The target is bacterial elongation factor Ts: MQLAEMIVTDNNGHVYNHPGNNVLAIVFFEGSDSDVAKEIALQVAAMNPTYLDFDAVPADTISELEVKFREELKESGKPENMIEQILKGKLSKALAEDVLFEQEYIRDGSKKIKNIIPEGFTVSSYTRLSVK

The starting nanobody, numbered sequentially along its chain, is: QVQLQESGGGLVQAGGSLRLSCAASGTSFDFELSGWYRQAPGKEREFVATIPNNGSLVYADSVKGRFTISRDNAKNTVYLQMNSLKPEDTAVYYCAVVVRDPGRSEYWGQGTQVTVSS

Folding the sequences together gives this model.
């Protein structure tokens, strides 16, 4: 098993090559905290988020989930305002699993990724590639 | 939607050079990352080099200083210049790209054999 871990000085990139799963993750960031960049790259490799934050989620994706969850709830017999409350919670939970900043941090599930980001640190982008 | 064709592999003596090419074809794509992986007999596929969309180059330690990745956007082609080749570089070399769309899509080439004889 070969593990490659490199710091790219141009645009402050961090590469994580996950052993056993042959997954490469690269996190590009502004700021000086390479340990945080490493943790975010590990999270990306392990959890494969589709979106950086909630703002990146397409409106069509949200609408499709809403329709799905409303169908599941329509036979519940609950009042409409209770259905709306449950729907809001289900949407938020489902979307958070695909949104990097809303994911539970793999090393400490009591925190979200957004909660380990120090002041002055910004994730500009990330990418992930797995061996098929 | 995206098809990748590697070329440039072959048999070369140790110390020699090869240039691999990966030509991408398709109707429309925006590559987030392009790169090369390799798989030696009996081993897992390993990372060699990548060129992300923003142009930052990343290399595995084992090839740093000997291999150079580059991209020709006009031809939708990614290259791997391999110099000072060693028998341990013998592997099937695969091109891979990540395409940004609503989700992410990964595409792989079929591979090109590189054999370095001592």
């Amino acid at each position: 098993m070969q593990l490659a871990e490199m710091i790219v000085t141009d645009n402050n990139g961090h590469v994580y090559n996950h052993p056993g799963n042959n997954v490469l993750a690269i996190v590009f960031f502004e700021g000086s905290d390479s340990d945080v960049a490493k943790e975010i790259a590990l999270q990306v490799a392990a959890m494969n988020p589709t979106y950086l934050d909630f703002d990146a989620v397409p409106a069509d994706t949200i609408s499709e989930l809403e329709v799905k969850f409303r169908e599941e709830l329509k036979e519940s017999g609950k009042p409409e305002n209770m259905i709306e409350q449950i729907l809001k919670g289900k949407l938020s939970k489902a979307l958070a699993e695909d949104v990097l900043f809303e994911q539970e941090y793999i090393r400490d599930g009591s925190k979200k990724i957004k909660n380990i980001i120090p002041e002055g640190f910004t994730v500009s982008s990330y990418t992930r590639l797995s061996v098929k | 939607q995206v098809q990748l064709q590697e070329s440039g592999g072959g048999l070369v003596q140790a110390g020699g050079s090869l240039r691999l090419s990966c030509a991408a074809s398709g109707t429309s794509f925006d590559f987030e990352l392009s790169g090369w992986y390799r798989q030696a007999p009996g081993k897992e596929r390993e990372f060699v080099a990548t060129i992300p969309n923003n142009g930052s180059l990343v290399y595995a330690d084992s090839v740093k200083g000997r291999f150079t990745i580059s991209r020709d956007n006009a031809k939708n082609t990614v290259y791997l210049q391999m110099n000072s080749l060693k028998p341990e570089d013998t592997a099937v070399y695969y091109c891979a790209v990540v395409v940004r769309d609503p989700g992410r899509s990964e595409y792989w080439g079929q591979g090109t054999q590189v054999t370095v004889s001592s």

The structures described here, and every gain, loss or lack of change in affinity, are computational estimates rather than measurements.

## Mutant 1: V98T

V98T, in CDR3, is expected to reduce affinity. Threonine keeps valine's branched shape but replaces a methyl group with a polar hydroxyl. Neither the starting nanobody nor the mutant can be placed confidently on the target, so contacts cannot explain the result. The starting sequence remains the working design.

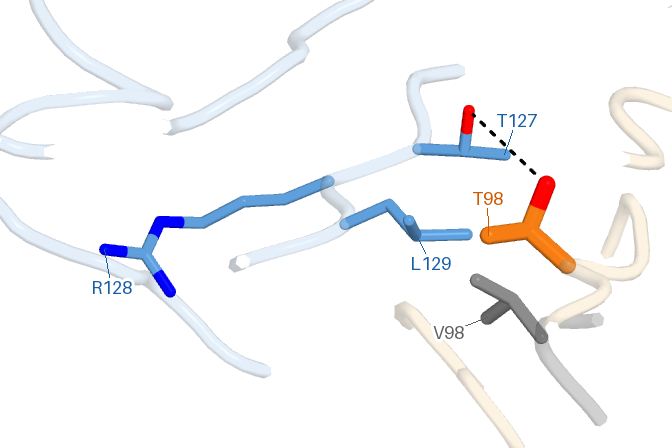
V98T is shown with the old side chain in gray, the new one in orange, and target residues T127, R128 and L129 in blue. Throughout, dashed lines are the polar contacts of just the one model drawn; only those that persist from model to model count as bonds in the text.

## Mutant 2: Y59N+G103P+E106N

Together, Y59N+G103P+E106N are expected to enhance affinity, and this mutant becomes the working design. A credible binding mode now emerges. In CDR3, N106 rests against target L129 and hydrogen-bonds to the backbone of target S130, while P103 grazes target T50. N59, in CDR2, makes no lasting contact. A short, neutral amide plausibly suits the target strand better than glutamate, but no single change can be credited.

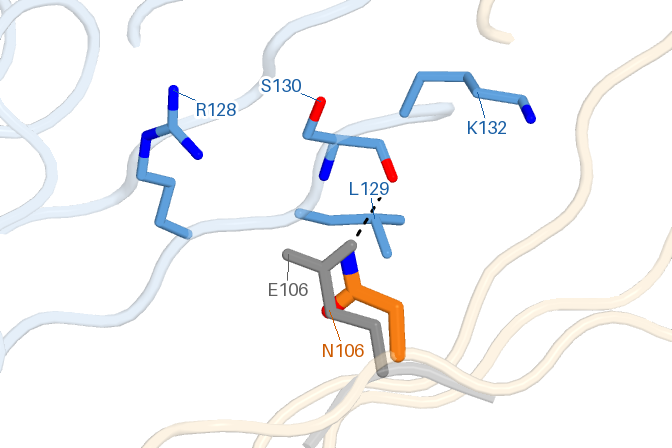
E106N is shown with target R128, L129, S130 and K132.

## Mutant 3: L33V

The CDR1 change L33V is expected to reduce affinity. In the working design, L33 lies against target T127 and L129, whereas the mutant has no reliable placement. Valine is also hydrophobic, but it is shorter and may fail to reach this strand, so leucine stays.

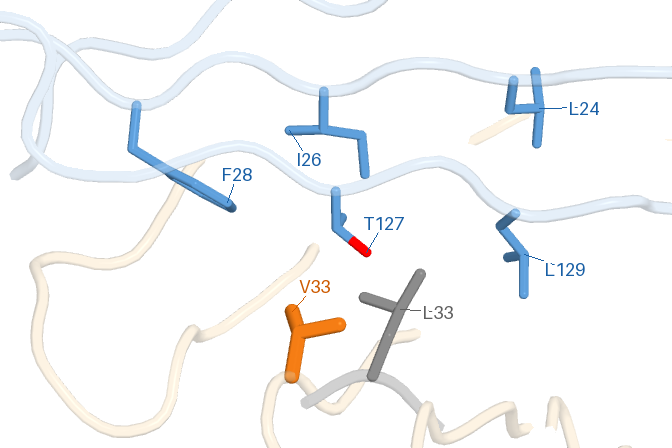
L33V appears with target L24, I26, F28, T127 and L129.

## Mutant 4: R100T

Reduced affinity is also expected from R100T, in CDR3. The arginine has no persistent target contact at this stage, yet with threonine the binding mode becomes uncertain. The contacts do not account for the loss, and R100 is kept.

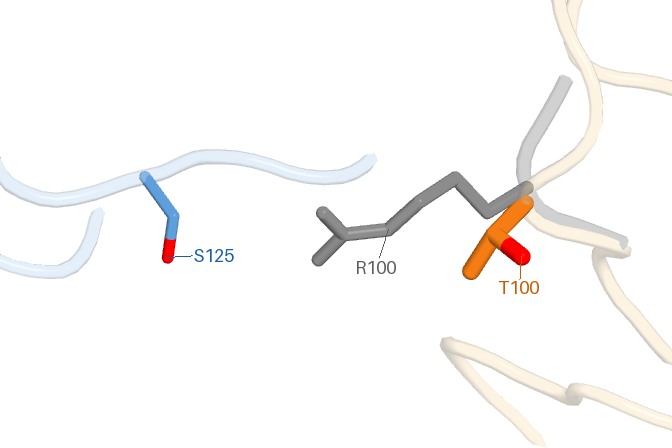
R100T is drawn with target S125.

## Mutant 5: N54D

N54D is expected to reduce affinity and is set aside. N54, in CDR2, sits against the ring of target F28, and the mutant cannot be positioned with confidence. Aspartate is nearly the same size as asparagine, which suggests that the difficulty is a negative charge beside a nonpolar surface.

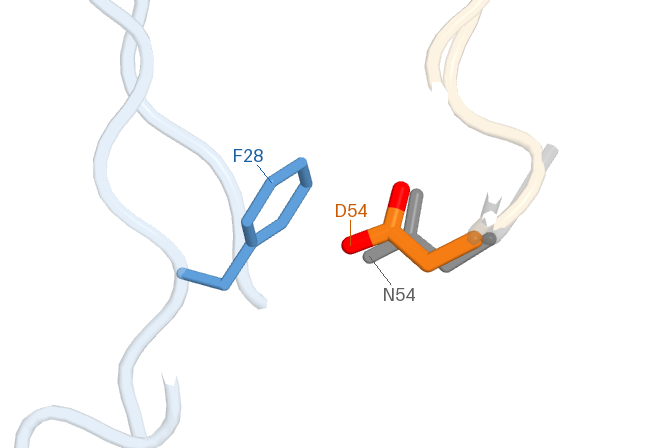
N54D is laid onto the earlier design's pose, with target F28.

## Mutant 6: V98Y+R100F+N106S

The CDR3 combination V98Y+R100F+N106S is expected to reduce affinity sharply. Beforehand, binder V98 and N106 both touch target L129, and N106 bonds to the backbone of target S130. Afterward, no dependable complex is found. Tyrosine may crowd the leucine and serine may fall short of the backbone, but neither effect can be separated from that of R100F.

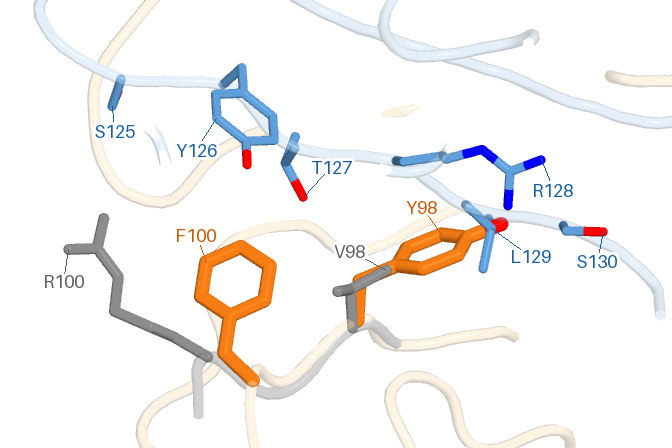
V98Y+R100F is overlaid on the earlier design's pose, with target S125 through S130.

## Mutant 7: S56F

S56F, in CDR2, is expected to enhance affinity greatly and joins the working design. Serine only brushes target D10 and N11, whereas phenylalanine settles against target G13 and F28. Glycine leaves room for a ring to approach, and F28 offers an aromatic partner, so burial of nonpolar surface is a likely reason for the gain. Elsewhere, binder R104 acquires a hydrogen bond to the backbone of target P49.

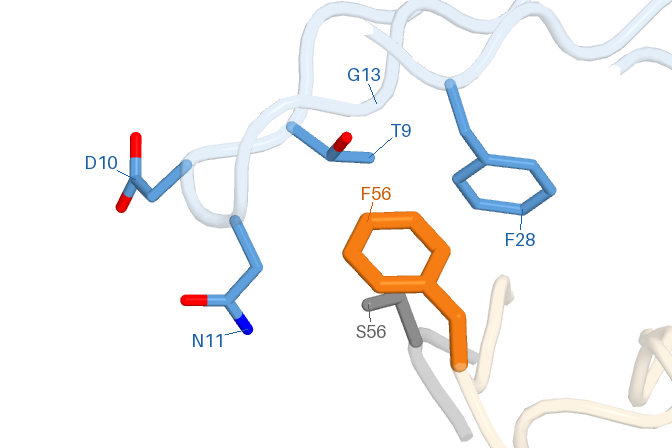
S56F is shown with target T9, D10, N11, G13 and F28.

## Mutant 8: F56S+P103G+N106E

A large reduction in affinity is expected from F56S+P103G+N106E. These reversions remove the ring that covers target G13 and F28, the amide that engages target L129 and S130, and a proline that currently has no stable contact. The mutant differs from the starting nanobody only by Y59N and again lacks a clear binding mode, so Y59N alone is not enough to establish one.

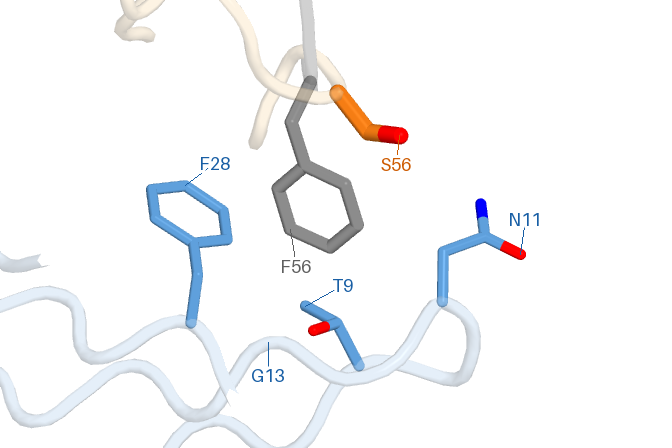
F56S is superimposed on the earlier design's pose, with target T9, N11, G13 and F28.

## Mutant 9: L33M

L33M is expected to leave affinity essentially unchanged. Methionine preserves leucine's contacts with target T127 and L129 and also reaches target L24, but binder A96 loses touch with target L129. The gain and loss may cancel. Compared with L33V, this suggests that the position needs a nonpolar side chain of sufficient length. The working design keeps leucine.

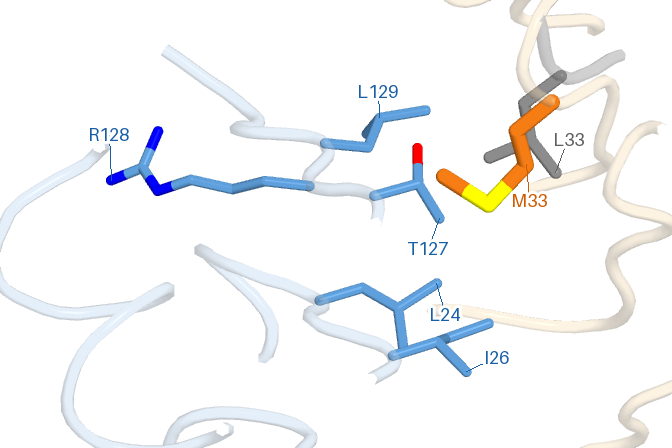
L33M appears with target L24, I26, T127, R128 and L129.

## Mutant 10: P52R+F56P+R104K

P52R+F56P+R104K is expected to reduce affinity severely. In the working design, P52 and F56 both lean on target F28, while R104 bonds to the backbone of target P49 and Y126. The mutant has no trustworthy placement. A charge introduced near F28, the loss of the binder's aromatic ring and lysine's more limited hydrogen bonding could each contribute.

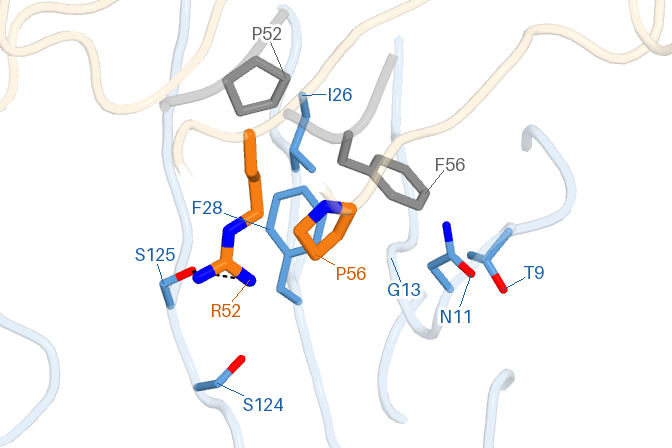
P52R+F56P is drawn with target residues including G13, I26 and F28.

## Mutant 11: R104N

On its own, R104N is expected to reduce affinity greatly. The CDR3 arginine lies against target Y126 and bonds to the backbone there and at target P49, whereas asparagine merely skims target P49 and T50. The nanobody shifts, separating its N54 from target F28 and its P102 from target Y51. Arginine's long reach therefore appears to help orient the whole binder.

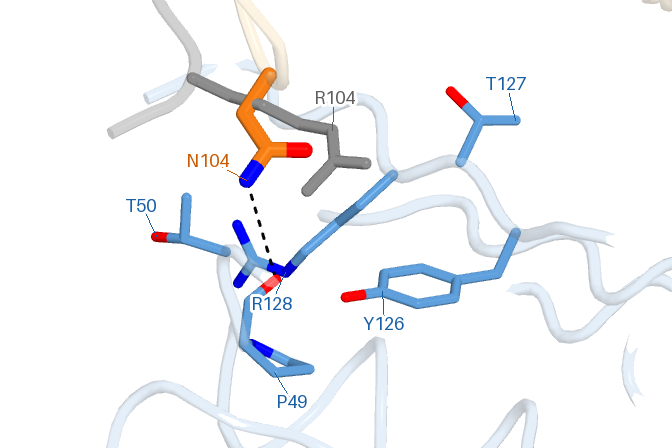
R104N is shown with target P49, T50, Y126, T127 and R128.

## Mutant 12: N54S+F56V+Y107L

Affinity is expected to be much reduced by N54S+F56V+Y107L. Binder S54 still touches target F28, and binder position 107 has no regular contact before or after. V56, however, loses the packing that phenylalanine makes with target G13 and F28. That is the most visible explanation, although the three changes are not tested separately.

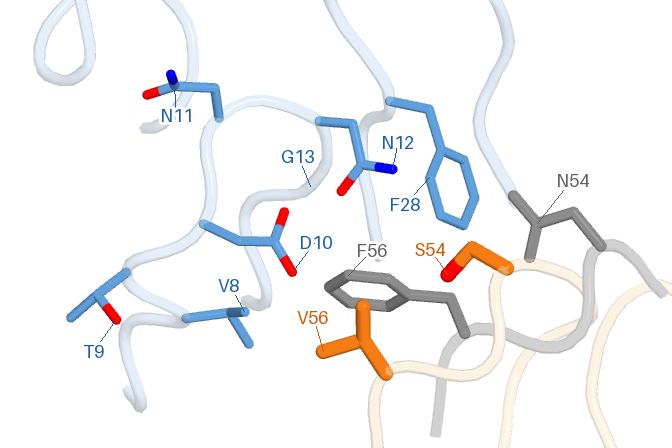
N54S+F56V appears with target V8 through G13 and F28.

## Mutant 13: E32H

E32H, in CDR1, is expected to reduce affinity strongly. Glutamate rests against target T127 and hydrogen-bonds to it, but with histidine the complex is no longer well defined. A carboxylate on a flexible chain is a good acceptor for a threonine hydroxyl, and the imidazole ring probably cannot reproduce that arrangement.

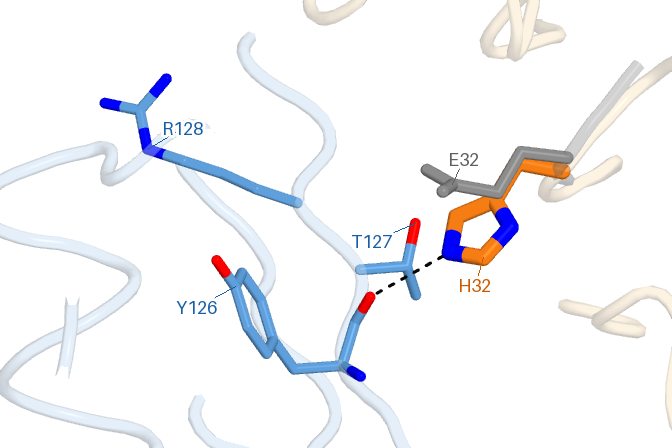
E32H is drawn with target Y126, T127 and R128.

## Mutant 14: P102G

The CDR3 change P102G is expected to enhance affinity and is carried forward. Proline presses against target T50 and Y51, while glycine makes only glancing contact, so this position's own contacts do not explain the gain. In the new working design, however, P103 rests on target T50 and R100 bonds to that residue's backbone. Glycine's flexibility may let its neighbors fit the target loop more comfortably.

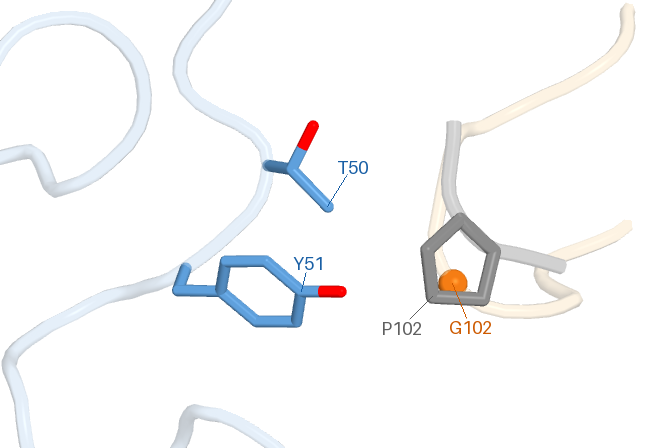
P102G is shown with target T50 and Y51.

## Mutant 15: V58R

V58R is expected to bring a steep reduction in affinity. V58, in CDR2, makes a hydrophobic contact with target V15, and the mutant cannot be placed reliably. Arginine is long and charged, probably a poor match for a site where two small nonpolar side chains meet.

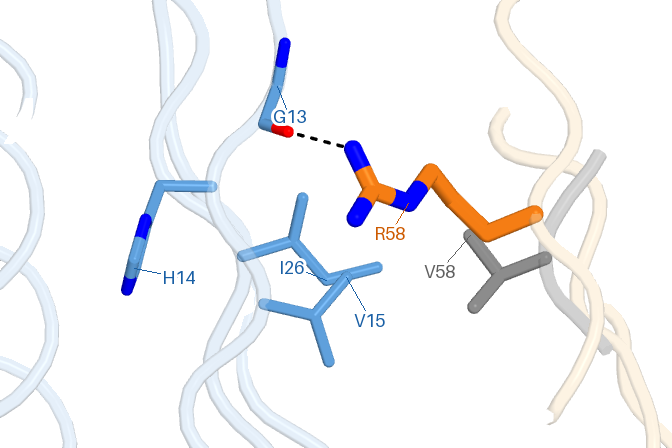
V58R appears with target G13, H14, V15 and I26.

## Mutant 16: R104Y

With R104Y, affinity is expected to be greatly reduced. Tyrosine retains the packing and backbone bond at target Y126 and adds contact with target T127. However, the bond to the backbone of target P49 disappears, as does the one between binder E32 and target T127. Together with R104N, this suggests that arginine's value lies in bridging the target's loop and strand, a role that extra packing does not replace.

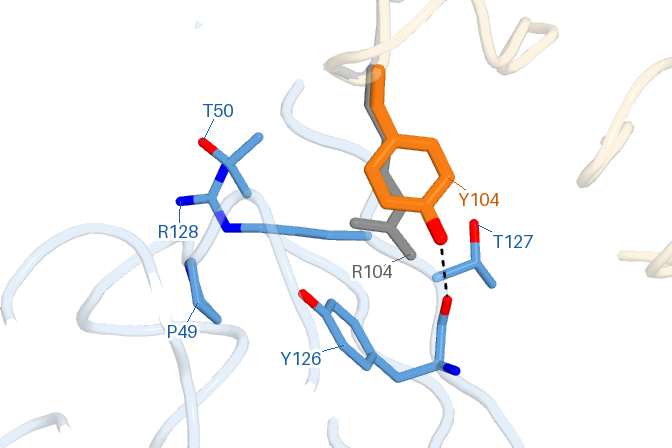
R104Y is drawn with target P49, T50, Y126, T127 and R128.

## Mutant 17: V58E

V58E is expected to reduce affinity sharply. The valine that meets target V15 gives way to a carboxylate, and the binding mode becomes uncertain, as it does with arginine. Since both charges fare badly, the likely problem is a longer, charged side chain at a compact hydrophobic contact, whatever its sign.

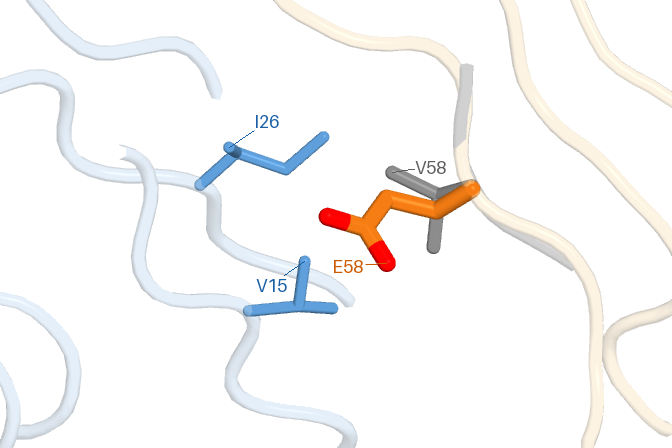
V58E is laid onto the earlier design's pose, with target V15 and I26.

## Mutant 18: E32A

E32A is expected to cause a large reduction in affinity. Alanine's methyl group cannot supply glutamate's hydrogen bond to target T127, and no convincing complex results. Because both small alanine and bulky histidine do poorly, loss of the carboxylate is a better explanation than crowding.

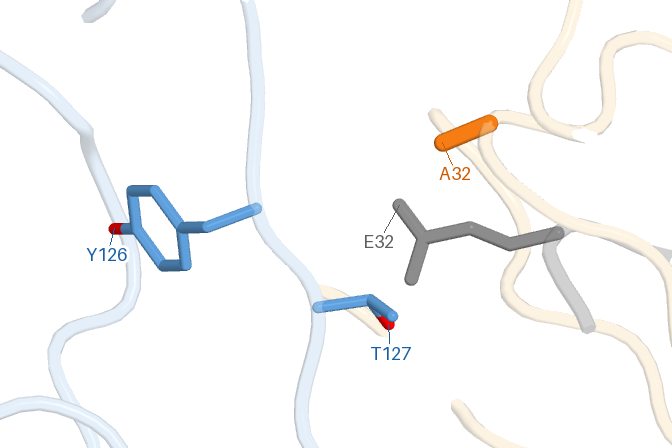
E32A is shown with target Y126 and T127.

## The final design and what the target favors

The best design overall is mutant 14, which carries S56F+Y59N+P102G+G103P+E106N. Its expected affinity is far higher than that of the starting nanobody, and its interface is predicted with moderate confidence.

Its sequence is: QVQLQESGGGLVQAGGSLRLSCAASGTSFDFELSGWYRQAPGKEREFVATIPNNGFLVNADSVKGRFTISRDNAKNTVYLQMNSLKPEDTAVYYCAVVVRDGPRSNYWGQGTQVTVSS

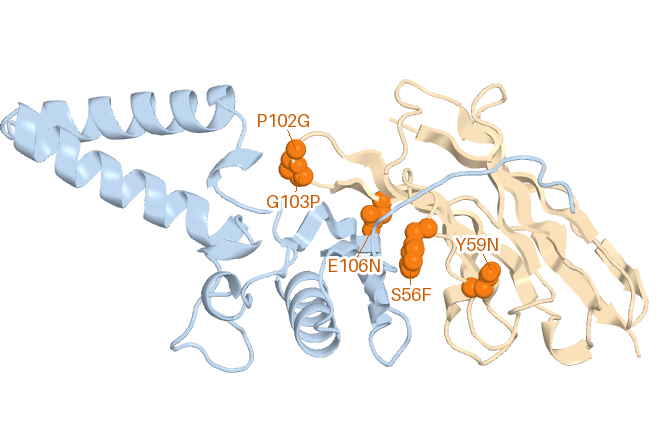
The whole final complex is shown with the target in pale blue, the binder in pale orange and the side chains that differ from the start as orange spheres.

The predictions favor a binder that covers the target's strands with nonpolar side chains. Target L129 is central, contacted by binder L33, A96, V98 and N106 and by framework Y37 and W108, both of which also reach target V131. Binder position 33 is best filled by leucine or methionine. A second patch, around target F28, takes binder P52, a neutral N54 and an aromatic ring at position 56 that extends to target G13 and I26. Nearby, the binder's compact V58 meets target V15, and its framework F47 covers target L24.

Around this packing, the predictions favor well-placed hydrogen bonds from the binder: glutamate at 32 for target T127, asparagine at 106 for target S130, and arginine at 104 to span the backbones of target P49 and Y126. Glycine is preferred to proline at binder position 102, beside the target's T50 loop. The binder changes to avoid are a shorter side chain at 33, a negative charge at 54, loss of the aromatic ring at 56, either charge at 58, and replacement of E32, V98, R100 or R104.